Antibody Fv design against a Cu(I)-responsive transcriptional regulator

The target is a Cu(I)-responsive transcriptional regulator from Pseudomonadota: MNIGQAATASGISAKMIRHYETIGLIEAADRTSSGYRVYTQKDVETLRFIRSSRDLGFQVDQIKALLALWRDRNRASSDVKKVALIHVEELEAKMRQLQDMADTLRHLAHNCHGDNRPDCPIIQELANSSSEKSYRPAPRKGELLHGKI

The starting Fv, numbered sequentially along each chain, is: VH: DVQLQESGPSLVKPSQTLSLTCSVTGDTNPNDGWSWIRKFPGNRLEYMGYVLIMGMTGYNPSLKSRISITRDTSKNQYYLDLNSVTTEDTATYYCANTEKGYWGQGTLVTVSA VL: DIVLTQSPATLSVTPGNSVSLSCRASQSVDDDLHWYQQKSHESPRLLIKYASELVSGIPSRFRGRGRGTRFRLSINSVETEDFGMYFCQQDKQLIDTFGGGTKLEIK

Predicted structure:
Amino acid sequence: MNIGQAATASGISAKMIRHYETIGLIEAADRTSSGYRVYTQKDVETLRFIRSSRDLGFQVDQIKALLALWRDRNRASSDVKKVALIHVEELEAKMRQLQDMADTLRHLAHNCHGDNRPDCPIIQELANSSSEKSYRPAPRKGELLHGKI
Amino acid sequence: DVQLQESGPSLVKPSQTLSLTCSVTGDTNPNDGWSWIRKFPGNRLEYMGYVLIMGMTGYNPSLKSRISITRDTSKNQYYLDLNSVTTEDTATYYCANTEKGYWGQGTLVTVSA
Amino acid sequence: DIVLTQSPATLSVTPGNSVSLSCRASQSVDDDLHWYQQKSHESPRLLIKYASELVSGIPSRFRGRGRGTRFRLSINSVETEDFGMYFCQQDKQLIDTFGGGTKLEIK
């Protein structure tokens, strides 16, 4: 199938497929005897695997590691478990941050007058915290795995 | 049914930054690529670059480090910044999903002192 | 950079006649070549994708052929709404390029 057909079958745009090839996340597609690029059903399955990994919030380096494990039939499931559990810890940290944000706003809203007065605890808290953003990109935990997979 | 609309200034002074917004409505696929294309006087089209999920981008080398394309997923908006503009950047600017044939109506930006 | 060269620059035709537009690539683009129509004050309209795949809703009088470096767009029995600019576009590389266009005008 051509790249447009592969894009339709995988639900990933052709631009995305070519970008993945350029950064080395997937290998270049096979070519016909005439030299034209073709994609197989196995290529579509690989693209779907990447899409599913993206939907779970994995980063590119983590997806490279998962792809290597998926292709290696002799790889121990404990290696896959390690990658997944690191990502679970990252997701749980994000959930705690979001819960703390929600709890703070809920508390401030409970204490806000909700009237015409200009002072409000919600505004005061936002002004105080605007100089110190609490979230950052997740630590580069994927780098701990890139040499082993 | 996807609709794209460009917005931003129609006049920019030389050496300033040209900033445009693409607002997208309708049922979109987050795995699509979104592009900026411009048409110069004389009908020459130039592909400027694209943005993908997680901020992956690619830029036309002719624009070098002058271009930045970003997205805000929560607003379904895509942004073009073109630094240090000259009169040669006068063009109609389009945002597009070229693979699906979705194009905005275009916005004419004139760079003039 | 892949350069797309379109010829002729202008094509004059009487409605009802057939025409053929050429697009040549400086290196192989496989079948990753697409055709657009753009009328005055309108956005580009995708006609043909992947050299020969007619886009849904485009009249069957439009036909694309070619692969590699040589491509043609044919319009059988040109209608008055067909006049305007025609562009080829390649997306084999991450950064697309467009041809210089062919203006189709009434003779």
């Amino acid at each position: 199938m051509n790249i447009g057909q592969a894009a339709t079958a995988s639900g990933i745009s052709a631009k995305m497929i070519r970008h993945y090839e350029t950064i080395g996340l997937i290998e270049a597609a096979d070519r016909t005897s005439s030299g034209y690029r073709v994609y197989t059903q196995k290529d579509v399955e690989t693209l779907r695997f990447i899409r599913s990994s993206r939907d779970l919030g994995f980063q590119v380096d983590q997806i490279k590691a998962l792809l290597a494990l998926w292709r290696d039939r002799n790889r121990a499931s404990s290696d896959v478990k390690k990658v997944a559990l690191i990502h679970v810890e990252e997701l749980e940290a994000k959930m705690r941050q979001l819960q703390d944000m929600a709890d703070t706003l809920r508390h401030l809203a409970h204490n806000c007058h909700g009237d015409n007065r200009p002072d409000c605890p919600i505004i005061q808290e936002l002004a105080n915290s605007s100089s110190e953003k609490s979230y950052r990109p997740a630590p580069r935990k994927g780098e701990l795995l890139h040499g082993k997979i | 049914d996807v609709q794209l609309q460009e917005s931003g200034p129609s006049l920019v002074k030389p050496s300033q930054t040209l900033s445009l917004t693409c607002s997208v409505t309708g049922d979109t696929n987050p795995n699509d690529g979104w592009s900026w294309i411009r048409k110069f006087p004389g009908n020459r089209l130039e592909y400027m670059g694209y943005v993908l999920i997680m901020g992956m981008t690619g830029y036309n080398p002719s624009l070098k480090s002058r271009i930045s394309i970003t997205r805000d997923t929560s607003k379904n908006q895509y942004y073009l910044d073109l630094n240090s503009v000259t009169t040669e950047d006068t063009a109609t600017y389009y945002c597009a999903n070229t693979e699906k044939g979705y194009w905005g109506q275009g916005t004419l930006v004139t760079v003039s002192a | 950079d892949i350069v797309l060269t379109q010829s002729p620059a202008t094509l004059s035709v009487t409605p009802g006649n057939s025409v053929s537009l050429s697009c040549r690539a400086s290196q192989s683009v496989d079948d990753d070549l697409h055709w657009y129509q753009q009328k005055s004050h309108e956005s580009p309209r995708l006609l043909i994708k992947y050299a020969s795949e007619l886009v849904s809703g485009i009249p069957s009088r439009f036909r694309g052929r070619g692969r590699g470096t040589r491509f043609r767009l044919s319009i059988n029995s040109v209608e008055t709404e067909d006049f305007g600019m025609y562009f080829c576009q390649q997306d084999k590389q991450l950064i697309d390029t467009f041809g210089g266009g062919t203006k189709l005008e009434i003779k």

All structures and effects described here come from computation and are predictions that no measurement has checked.

1. The first variant carries VH E99Q, in CDR-H3. The glutamate lies against target S13, A14 and K15 and hydrogen-bonds to the backbone of A14 and K15. My read is that the edit probably costs a great deal of affinity. No reliable pose emerges, so there are no new contacts to inspect. A14 and K15 begin a helix, where exposed backbone NH groups favor a carboxylate, and a neutral amide is likely a poor substitute. E99 stays.

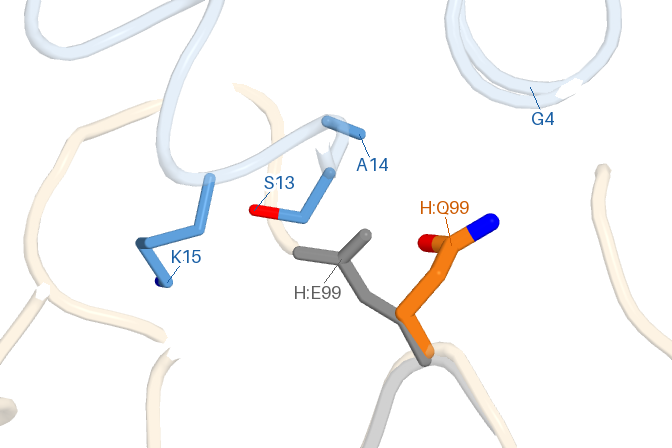
VH E99Q, laid onto the baseline pose near target G4, S13, A14 and K15, with the old side chain gray, the new one orange and target residues blue. In every panel, a dashed line is a polar contact in that particular model; the text counts only contacts that most of the models share.

2. VH M54E changes a CDR-H2 methionine that rests on target R54 and Q59. Taken on its own, the edit appears to favor binding in the model. The glutamate only grazes target R54, F58 and H146, so direct contacts hardly explain the gain, though a negative charge near the arginine may help. This variant becomes the baseline.

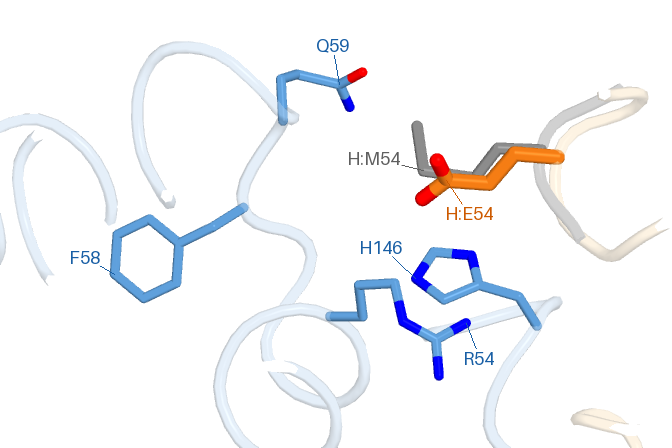
VH M54E with target R54, F58, Q59 and H146.

3. VH N31W sits in CDR-H1, where the asparagine hydrogen-bonds to target R54 and uses its main chain to bond with target S13. The predicted hold on the target is tighter. Tryptophan keeps the S13 bonds, trades the bond to R54 for one to target D55, and packs against target I12, M16, Y20, R51 and R54. The indole probably covers a patch of nonpolar side chains and arginine stems that asparagine is too small to reach. W31 joins the baseline.

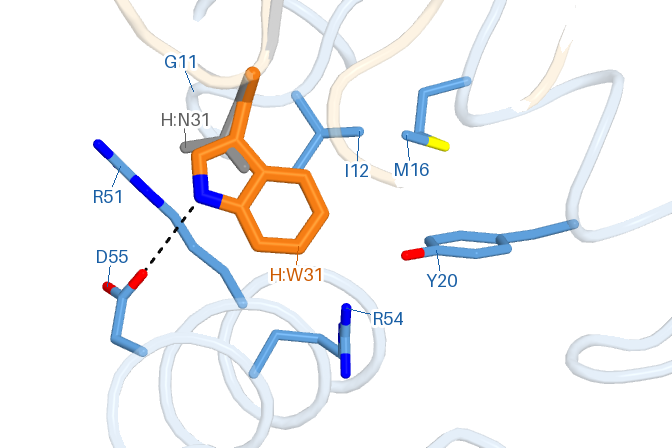
VH N31W with target G11, I12, M16, Y20, R51, R54 and D55.

4. VL L94N replaces a CDR-L3 leucine that leans on target R18 and makes a main-chain hydrogen bond to target K15. Introduced into the baseline, it produces no net change in predicted binding. The asparagine just brushes K15, and VH L52 loses touch with target H19. The leucine's contacts seem to be worth little, and the baseline is unchanged.

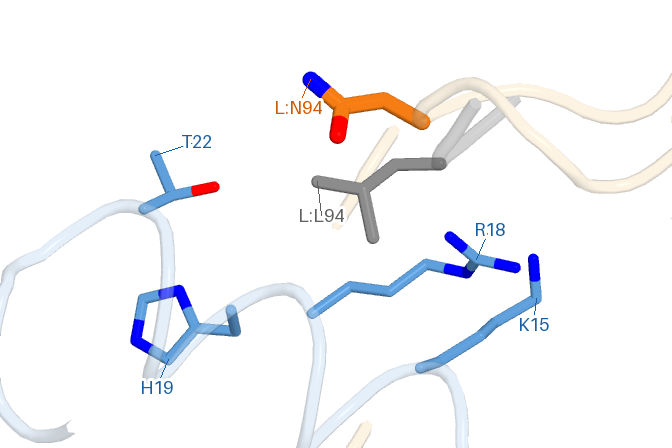
VL L94N with target K15, R18, H19 and T22.

5. This variant combines VL D91Q, L94W and D96Y in CDR-L3. D91 bonds through its main chain to target R18, L94 touches target K15 and R18, and D96 forms a salt bridge with K15. I read the set as a probable large loss in affinity. Q91 keeps the main-chain bond, W94 spreads over target K15, R18 and H19, and Y96 lies against K15 with no charge to pair with it. VH W31 also loses its backbone pairing with target S13. Removing acids beside a basic helix is a plausible cause, although the bulky tryptophan could share the blame. None of the edits is kept.

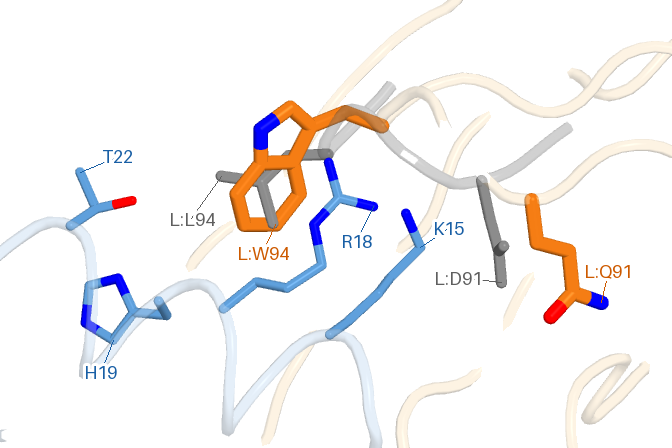
VL L94W and D91Q with target K15, R18, H19 and T22.

6. VL D32W replaces a CDR-L1 aspartate that is salt-bridged to target R18. By itself, it appears neutral for predicted binding. The tryptophan packs on target I3 and R18, while VL D30 loses a salt bridge to target R31 and VL D91 its main-chain bond to R18. New packing may roughly repay the lost polar contacts. The baseline keeps D32.

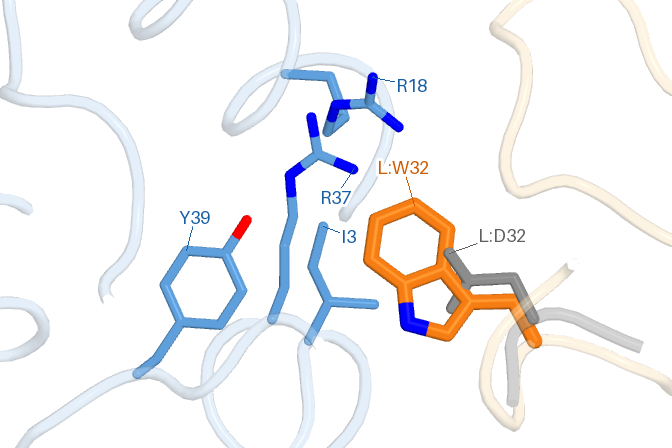
VL D32W with target I3, R18, R37 and Y39.

7. Here VH G33Y and S35H come with VL K92F. VH G33, in CDR-H1, only skims target S13, VH S35 has no lasting target contact, and VL K92, in CDR-L3, sits near the like charge of target R31. The modelled grip is looser. Y33 packs on target S13 and K15, H35 still makes no steady contact, and F92 rests on target R37 with a main-chain bond to target R18. CDR-L1 gains hydrogen bonds, but VH W31 loses its bonds to S13 and its packing on target Y20. I suspect the tyrosine crowds W31, though the edits cannot be separated. The baseline stands.

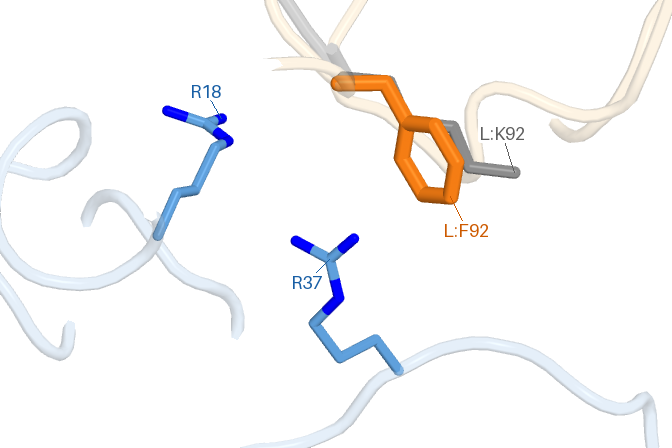
VL K92F with target R18 and R37.

8. VH E99V returns to the glutamate that bonds to the backbone of target A14 and K15. Placed in the baseline, it produces a predicted loss in binding. Valine makes only glancing contact with those residues. VH Y47 and Y50 pick up hydrogen bonds to target K15 and H19, respectively, but VH W31 loses its backbone pairing with target S13 and its bond to target D55. Like glutamine, valine lacks the carboxylate that seems to suit this helix end, though the contacts do not say why it is the milder loss. E99 is retained.

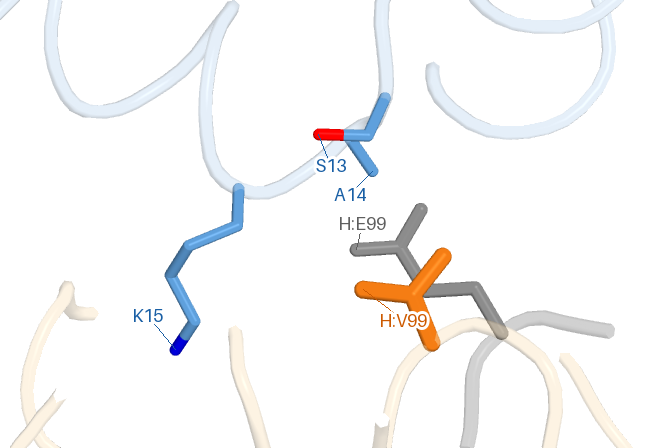
VH E99V with target S13, A14 and K15.

9. VH D32Y, Y50Q and L52D go in together. D32, in CDR-H1, lightly touches target S13, while in CDR-H2 Y50 packs on target K15 and L52 on target K15, M16 and H19. My expectation from the model is a large drop in affinity. The variant has no dependable pose. Putting a charge against M16 and removing the ring beside K15 could both be costly, but no single edit can be blamed. All are set aside.

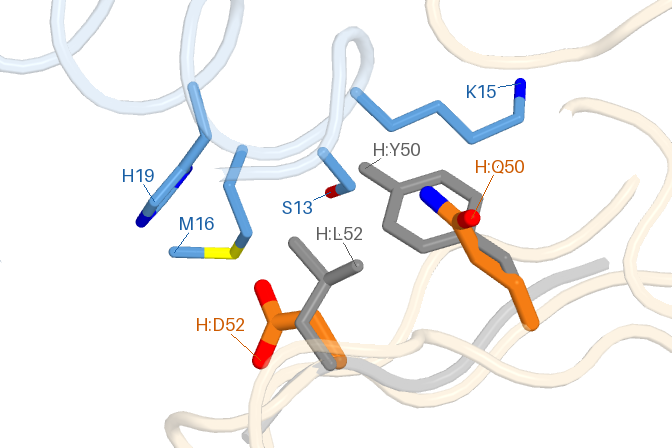
VH L52D and Y50Q with target S13, K15, M16 and H19.

10. VH Y50F removes only the hydroxyl from the CDR-H2 ring that lies on target K15. Alone, it appears to leave predicted binding about where it was. Phenylalanine packs on K15 too, although VH L52 slips off target H19. The hydroxyl looks dispensable, but with no gain the baseline keeps tyrosine.

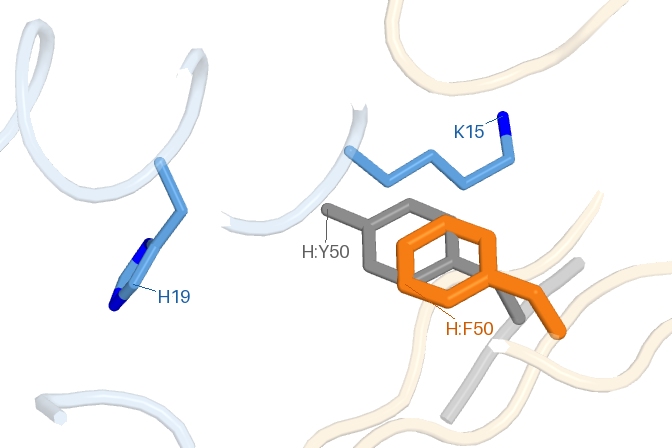
VH Y50F with target K15 and H19.

11. VL D32E lengthens the CDR-L1 acid that pairs with target R18. The computed hold is neither tighter nor looser. Glutamate preserves the salt bridge, while VL D91 loses its main-chain bond to R18 and VH L52 its contact with target H19. Given the similar result with tryptophan, this position seems tolerant of different ways of meeting the arginine. D32 stays.

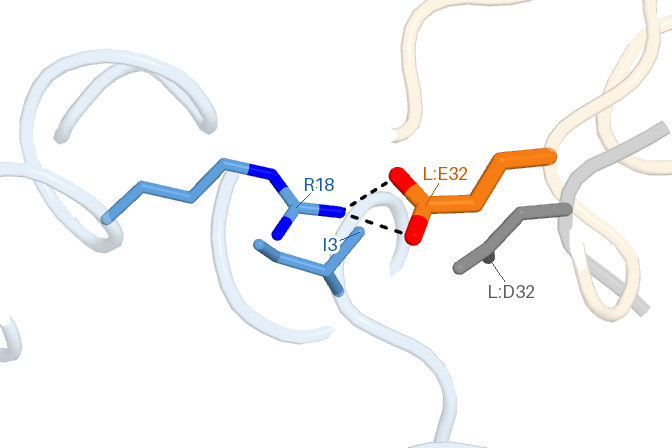
VL D32E with target I3 and R18.

12. This variant joins VH G33A and M56L with VL L94G. VH G33 grazes target S13, VH M56 in CDR-H2 packs on target M16 and H19, and VL L94 contacts target K15 and R18. Added to the baseline, the edits produce a predicted gain in binding. A33 now packs on K15, L56 keeps the methionine's partners, and G94 has no steady target contact. VH L52 again leaves H19. A methyl group may fill a small gap beside K15, and leucine may offer similar packing with less flexibility, but the credit cannot be divided. All three edits enter the baseline.

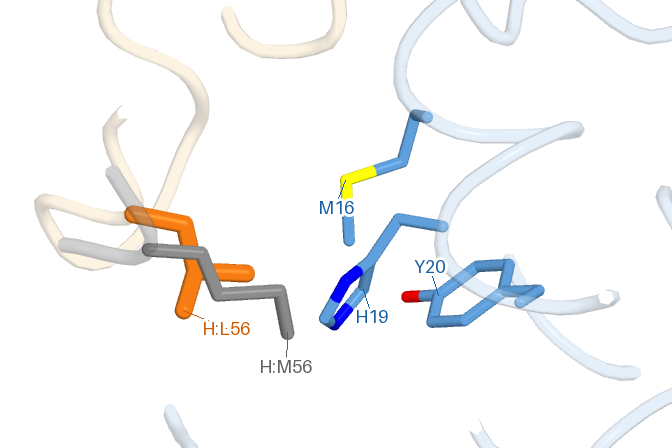
VH M56L with target M16, H19 and Y20.

13. VH N29Y and Y50T are paired with VL Y50I. VH N29, in CDR-H1, hydrogen-bonds to the backbone of target G11, VH Y50 rests on target K15, and VL Y50, in CDR-L2, covers target N2, I3 and G4. I read this as probably a severe loss of affinity. The pose shifts, with Y29 bonding to target R51 and D55, T50 still on K15, and I50 scarcely reaching N2 and I3. VH D32 takes up contacts with target S13, while VH W31 loses its bonds there and its packing on target M16. The combination seems to unseat W31 and uncover the target's N-terminus, so the baseline is unchanged.

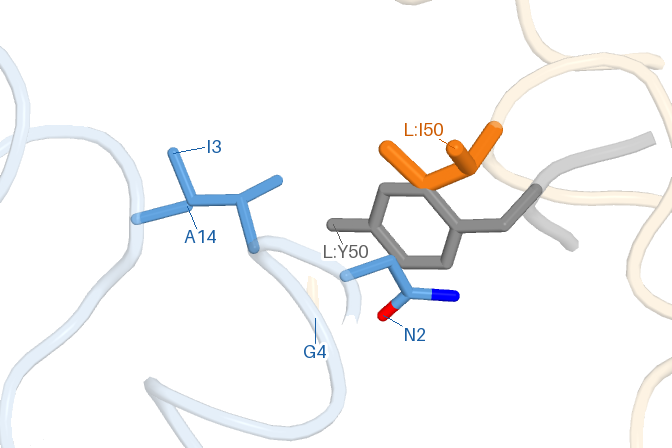
VL Y50I with target N2, I3, G4 and A14.

14. VH A33K and Y50T accompany VL K92M. VH A33 and Y50 both pack on target K15, and VL K92 makes only slight contact with target R18 and R37. Together, the edits appear to disfavor binding strongly in the model. No trustworthy pose is found. A lysine beside K15 could bring both crowding and charge repulsion, and the loss of the ring may add to that, but neither effect is isolated. The edits are dropped.

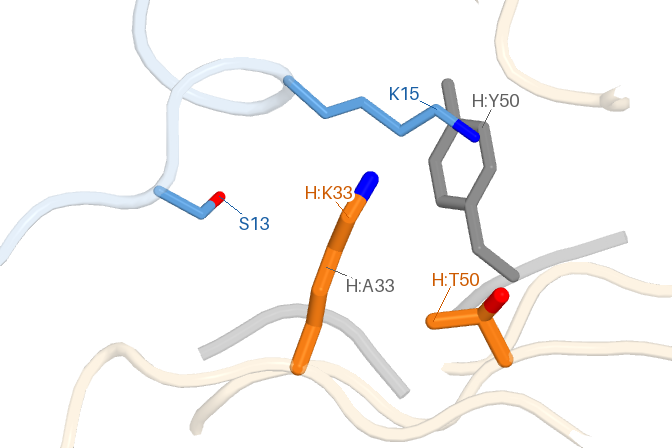
VH A33K and Y50T with target S13 and K15.

The best design is variant 12, which carries VH N31W, G33A, M54E and M56L and VL L94G: VH: DVQLQESGPSLVKPSQTLSLTCSVTGDTNPWDAWSWIRKFPGNRLEYMGYVLIEGLTGYNPSLKSRISITRDTSKNQYYLDLNSVTTEDTATYYCANTEKGYWGQGTLVTVSA VL: DIVLTQSPATLSVTPGNSVSLSCRASQSVDDDLHWYQQKSHESPRLLIKYASELVSGIPSRFRGRGRGTRFRLSINSVETEDFGMYFCQQDKQGIDTFGGGTKLEIK

Its predicted binding is far better than that of the starting Fv, with moderate confidence in the modelled interface. In this structure VH E54 forms a salt bridge with target R54 and packs on target I149.

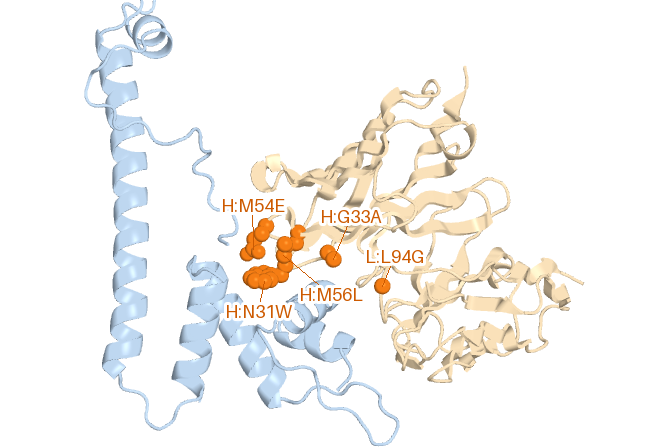
The whole final complex, with the target pale blue, the binder pale orange and side chains that differ from the start as orange spheres.

The predictions favor a binder built around the helix that begins just after target S13. The best-supported features are a glutamate at VH 99 against the backbone of target A14 and K15, a tryptophan at VH 31 over target I12, M16, Y20, R51 and R54, and an acid at VH 54 near target R54. Combined edits suggest, less firmly, a small residue at VH 33 and an aromatic ring at VH 50 beside target K15, aliphatic side chains at VH 52 and 56 on target M16, acids at VL 91 and 96 facing target R18 and K15, and a tyrosine at VL 50 over the target's N-terminus. VL 32 and VL 94 look more forgiving. The predictions argue against replacing the VH 99 carboxylate, putting bulk or positive charge at VH 33, or stripping the acids from CDR-L3. Extra contacts elsewhere do not appear to compensate when VH W31 loses its backbone pairing with target S13.